Engineer: The target is a Tox-REase-3 domain-containing protein from Roseburia.

Target sequence: MTSAELADALLVSQKVGYEDVWDLRNVGDALETSYGKSREIIQCNTKDAAADELAKRIGGQSRSAFADDPIQREFDVISDQYIAQAKPPLKCVNKTVRTQMKATFEAAKKYERKVYYQFEGIPSQEVLDKLYEYSERYGVEVIIDTEPLEILN

Starting minibinder: QEVPEMPPDLVPVEPGPYGIRTYRFRGPLPAAIRAALARSDDDEPALTLRDPDGNTRKSELRRARR

Analyst: All structures and binding changes here are computed predictions, not observations.

Engineer: The first design has E44→D and S59→K. Binder loop residue E44 salt-bridges target K102, while strand residue S59 touches target L24 and hydrogen-bonds to N26. Does the pair favour binding?

Analyst: It strongly disfavours predicted binding, and no reliable pose emerges. Aspartate may fall short of target K102, or lysine's charge may sit badly beside hydrophobic L24. The start remains the current lead.

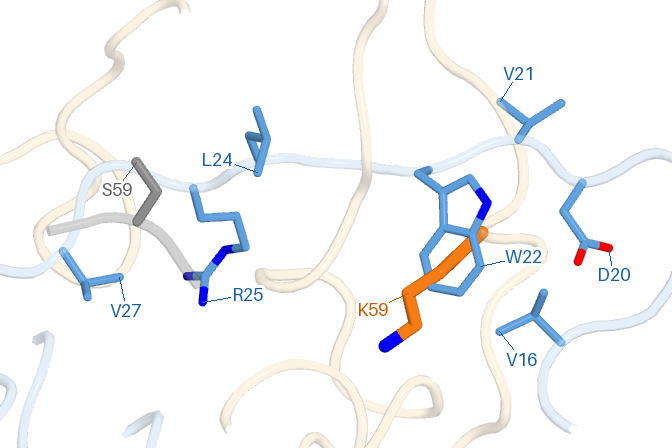
S59→K overlaid on the earlier pose, with the old side chain gray, the new one orange and target residues, including L24 and R25, blue. Only one of the repeated predictions is pictured each time, with dashes for its possible hydrogen bonds; the text counts only contacts that most of the models share.

Engineer: Binder loop residue Y18 hydrogen-bonds to target D69 and lies against E106, A107, K110 and Y111. Strand residue R57 pairs with target D29. Does Y18→R with R57→N retain less affinity?

Analyst: Yes, far less is predicted, with no dependable placement. Arginine probably replaces the aromatic packing poorly, and neutral asparagine cannot keep the salt bridge.

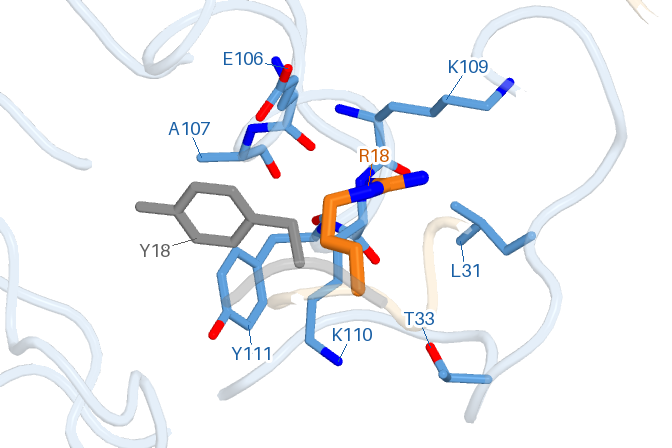
Y18→R overlaid near target E106, K110 and Y111.

Engineer: Is R34→Q with S59→L stronger or weaker? The binder's helical R34 has no steady target contact, and S59 meets target L24 and N26.

Analyst: Stronger, by prediction, so both substitutions enter the current lead. Q34 stays uninvolved, while L59 rests against target L24 and N26. Elsewhere, binder I20 gains contact with target N26, and binder D43 with target K95. Hydrophobic packing plausibly outweighs serine's lost hydrogen bond, though neither substitution is isolated.

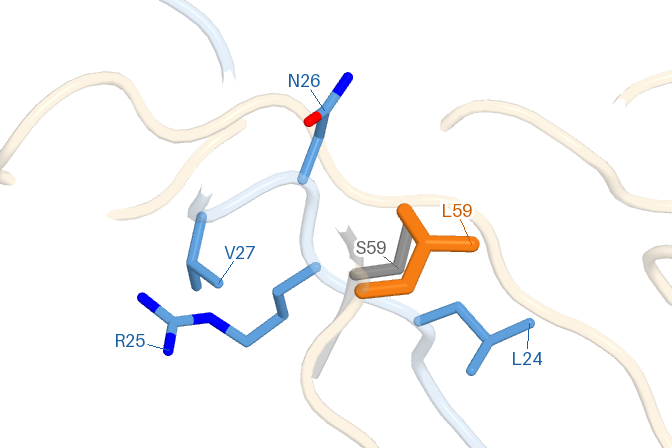
S59→L beside target L24 and N26.

Engineer: Binder loop residue I20 touches target R25, N26, V27 and E106, and strand residue F25 contacts target W22 and L24. Is it correct that I20→K with F25→Y outperforms the current lead?

Analyst: No, it is predicted to underperform badly, without a settled pose. Lysine may bury a charge near target R25, and tyrosine's hydroxyl may lack room.

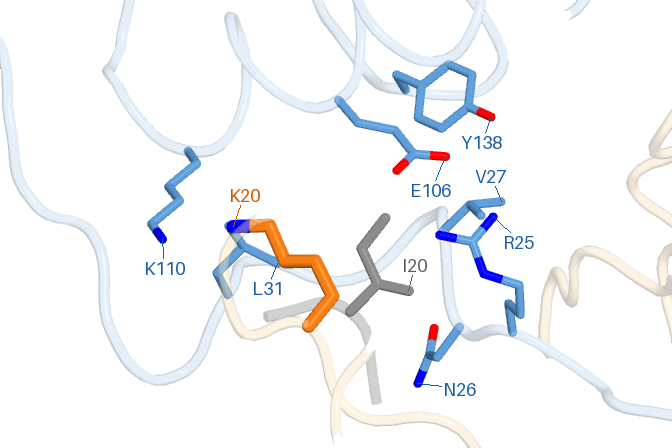
I20→K overlaid near target R25, V27 and E106.

Engineer: Binder R26, on the first strand, touches target V21, and loop residue P45 grazes target R137. Should I worry that R26→H with P45→W wrecks binding?

Analyst: Yes, binding is predicted to worsen greatly, leaving the placement uncertain. Those modest contacts hardly explain it, though proline may hold the acidic loop in shape.

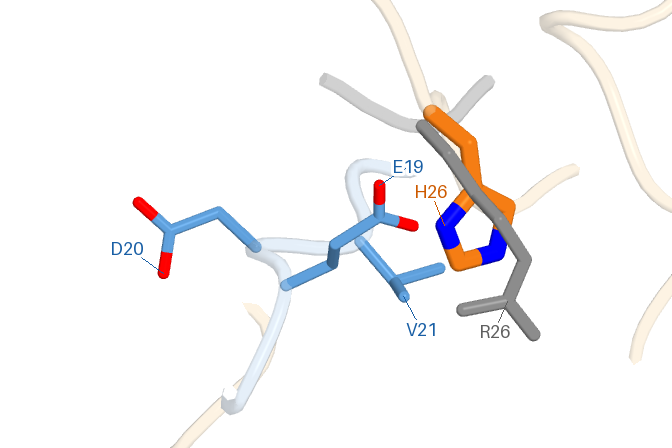
R26→H overlaid near target D20 and V21.

Engineer: On the binder's strands, A46 touches target R137, while E60 salt-bridges target R25 and R137 and hydrogen-bonds to Y138. How does A46→Q with E60→D affect binding?

Analyst: The model strongly disfavours it and finds no convincing pose. Aspartate keeps the charge but may not reach both arginines, and glutamine may crowd target R137.

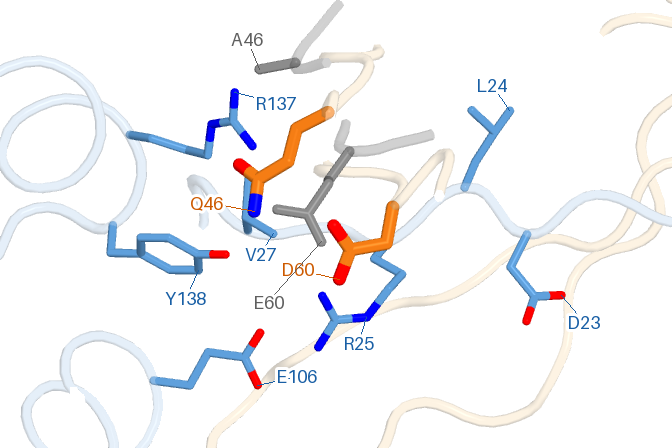
E60→D and A46→Q overlaid near target R25, R137 and Y138.

Engineer: Binder strand residue L61 lies against target W22 and L24. In the following loop, A64 touches target V21 and shares a backbone hydrogen bond with it. Does L61→I with A64→Y retain less affinity?

Analyst: No, it is predicted to hold more, and it becomes the current lead. I61 keeps the same partners, while Y64 keeps target V21 and adds W22 and D23. The ring plausibly covers more of the target strand, but isoleucine's preference for strands could also help.

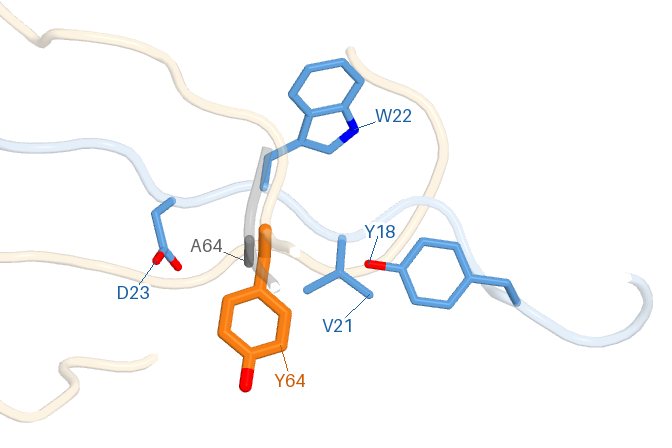
A64→Y beside target V21, W22 and D23.

Engineer: Is T22→I with Y64→L stronger or weaker? Binder strand residue T22 touches target D23 and R25, and Y64 covers target V21 through D23.

Analyst: Weaker, in the model. I22 keeps its partners, but L64 loses target W22. That suggests the ring is useful, although isoleucine may also suit its charged neighbours less than threonine does.

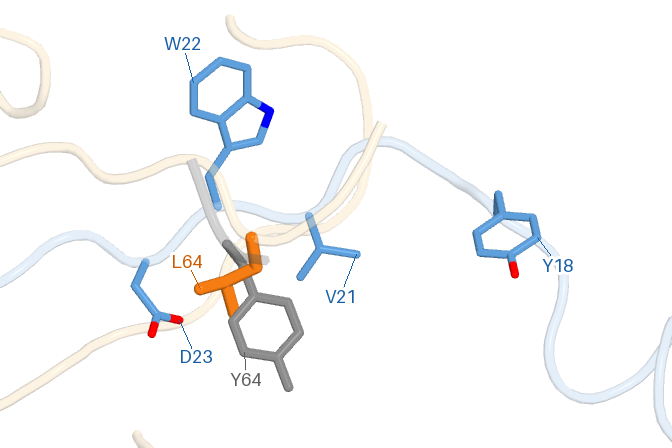
Y64→L beside target V21, W22 and D23.

Engineer: Binder P45 only brushes target R137, and I61 sits against target W22 and L24. Does P45→A with I61→L outperform the current lead?

Analyst: No, predicted binding falls far below it, with no trustworthy pose. Earlier leads tolerate leucine at 61, so suspicion falls on losing proline's rigidity.

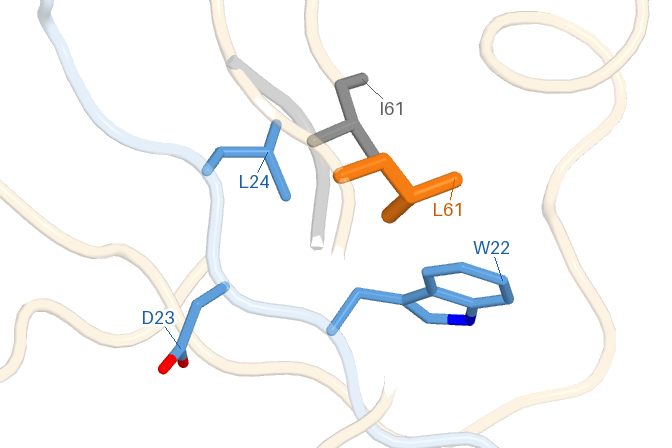
I61→L overlaid near target W22 and L24.

Engineer: Binder E44 pairs with target K102 and has a backbone hydrogen bond to R137, while the binder's terminal R66 has no steady partner. Should E44→M with R66→E worry me?

Analyst: Yes, much poorer binding is expected, and the pose is unresolved. Methionine cannot form the salt bridge, a likely cost, though the terminal charge reversal may contribute.

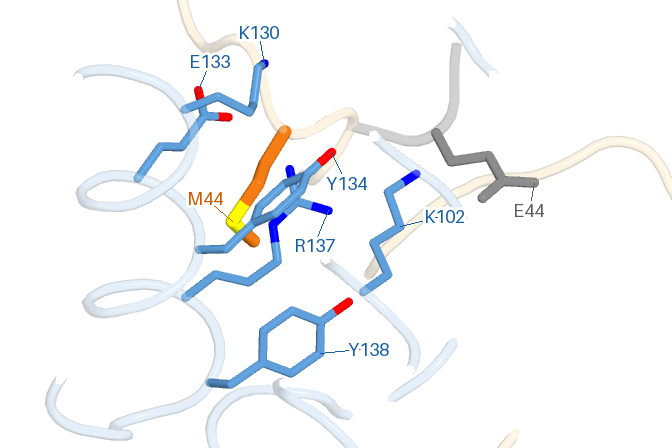
E44→M overlaid near target K102 and R137.

Engineer: Binder I20 and E60 both contact target R25, V27 and Y138, and E60 also reaches target R137. Does I20→M with E60→L favour binding?

Analyst: It heavily disfavours modelled binding, and no clear arrangement appears. Leucine would deprive the target arginines of a countercharge, and flexible methionine may fit less snugly than isoleucine.

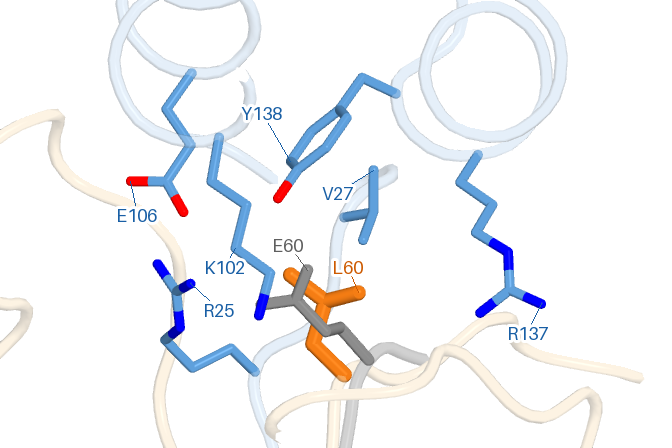
E60→L near target R25, R137 and Y138.

Engineer: Binder F25 pairs its backbone with target W22. Loop residue D42 salt-bridges target R98, K102, K130 and R137 and hydrogen-bonds to Y134. Does F25→M with D42→Y retain less affinity?

Analyst: Yes, computed binding is far weaker, with no firm placement. Methionine can still offer a backbone bond, so removing the acid from that basic cluster seems the likelier cause.

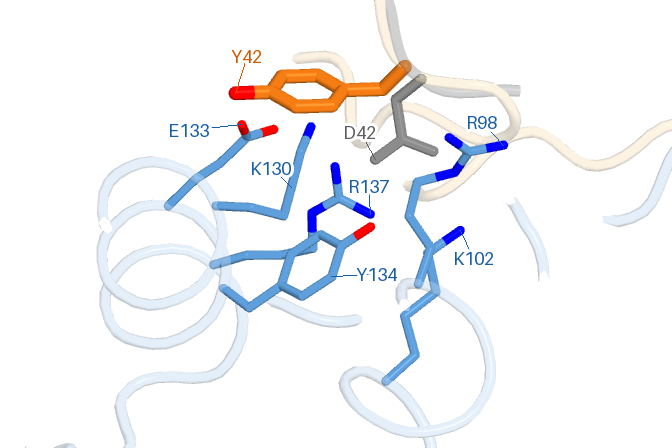
D42→Y overlaid near target R98, K102, K130 and R137.

Engineer: Is E44→F with P45→F stronger or weaker? These binder loop positions adjoin target R137, and E44 pairs with target K102.

Analyst: Much weaker, by prediction, and without a credible pose. The bulky rings remove both a charge and a backbone constraint, either of which could matter.

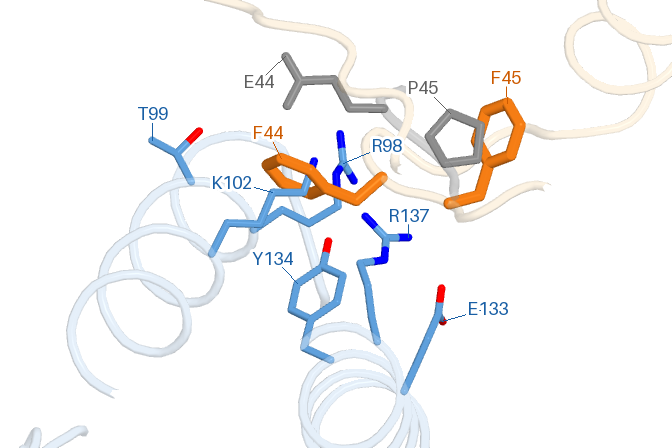
E44→F and P45→F overlaid near target K102 and R137.

Engineer: Binder D42 engages the target's basic cluster, and neighbouring D43 salt-bridges target R98. Is it fair to say D42→T with D43→E outperforms the current lead?

Analyst: No, it is predicted to do far worse. Neither new residue keeps a steady contact, and the binder shifts, its Y18 losing the bond to target D69 and meeting target I41, G60 and Q61. The aspartates may therefore help set the whole orientation.

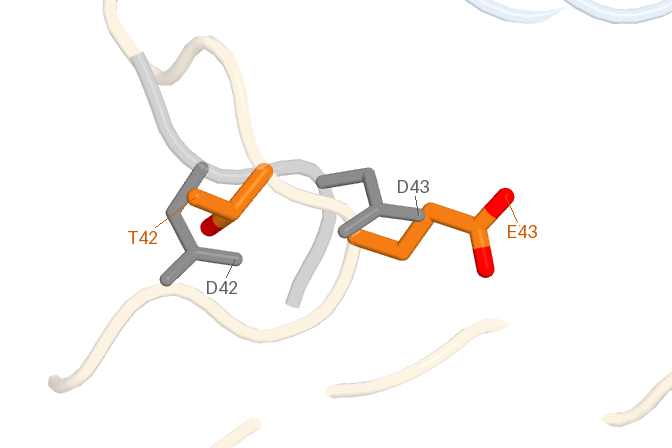
D42→T and D43→E with the old binder laid onto the new pose, and no target residue close enough to draw.

Engineer: On the binder's third strand, L59 touches target L24 and N26, while R62 touches target R25 and pairs its backbone with D23. Should I fear for binding with L59→P and R62→W?

Analyst: Yes, it is predicted to drop sharply, with no reliable pose. Proline probably distorts the pairing strand, and tryptophan's bulk may add to the trouble.

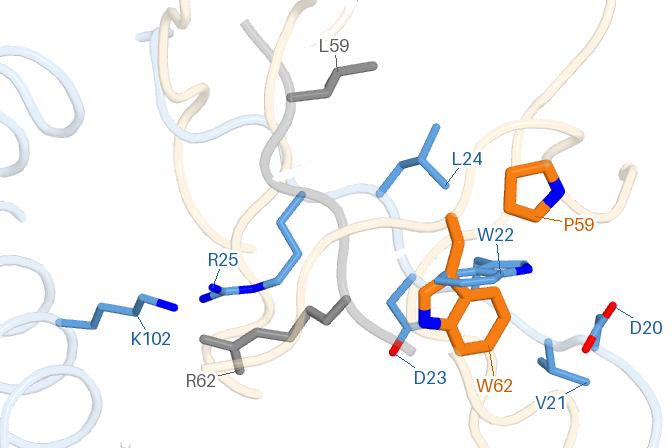
R62→W and L59→P overlaid near target D23, L24 and R25.

Engineer: Binder E60 bridges target R25 and R137. Along the same strand, R63 salt-bridges target D20 and touches W22. Does E60→L with R63→Y favour binding?

Analyst: It strongly disfavours predicted binding, and the placement is unclear. Both substitutions remove complementary charges. Both designs with E60→L fare badly, which implicates it without isolating it.

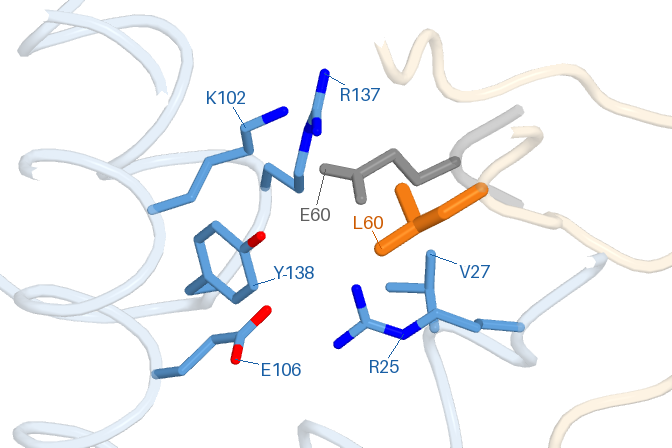
E60→L near target R25, V27 and R137.

Engineer: Binder loop residues L29 and Y64 both touch target W22. Does L29→P with Y64→R retain less affinity?

Analyst: Yes, far less is expected, and no dependable complex emerges. Both changes may erode packing around that tryptophan, and proline could also bend the loop.

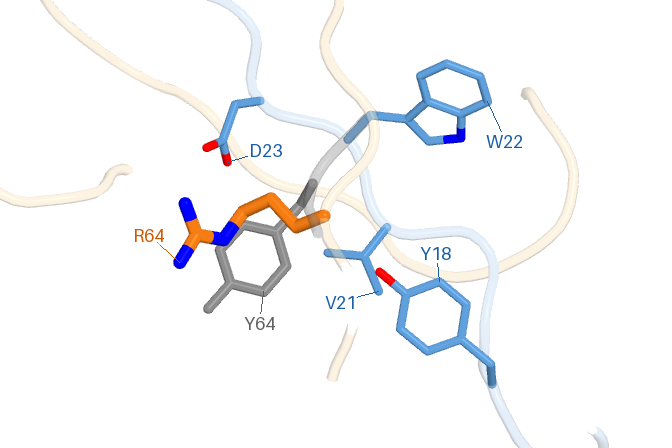
Y64→R overlaid near target V21, W22 and D23.

Engineer: Is G27→D with L29→A stronger or weaker? Binder loop residue G27 makes backbone hydrogen bonds to target D20 and W22, and L29 leans on that tryptophan.

Analyst: Much weaker, in the model. D27 still bonds to both partners but brings a negative charge beside target D20, while A29 loses target W22. Repulsion and lost packing are both plausible causes.

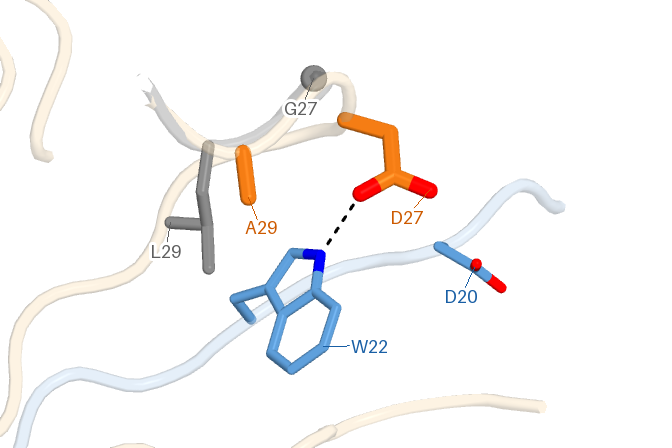
G27→D and L29→A near target D20 and W22, with the old binder laid onto the new pose.

Engineer: Which design is best overall?

Analyst: The one carrying R34→Q, S59→L, L61→I and A64→Y. It has a confidently modelled interface and is predicted to bind far better than the start.

Final sequence: QEVPEMPPDLVPVEPGPYGIRTYRFRGPLPAAIQAALARSDDDEPALTLRDPDGNTRKLEIRRYRR

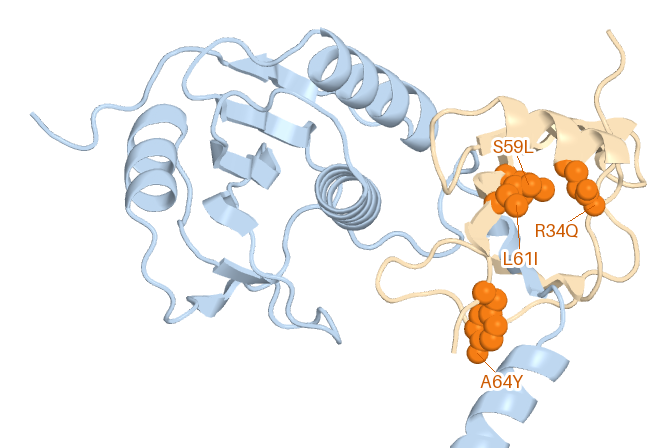
The final complex, with the target pale blue, the binder pale orange and side chains that differ from the start as orange spheres.

Engineer: What does this target want from a binder?

Analyst: The predictions favour backbone pairing along target D20 through V27, supplied by binder residues 21 to 27 and 58 to 64. They favour hydrophobic cover for target W22 and L24, from binder L29, L59, I61 and an aromatic Y64. Binder Y18 and I20 add aromatic and branched packing near target E106.

They also favour acids at binder positions 42 to 44 facing the target's basic helices, probably shaped by binder P45, and a glutamate at 60 reaching target R25 and R137. Because the substitutions come in pairs, these individual roles are inferences. The changes to avoid appear to be neutralising or shortening those acids, putting charges at packed positions, placing an acid beside target D20 and introducing proline into a pairing strand.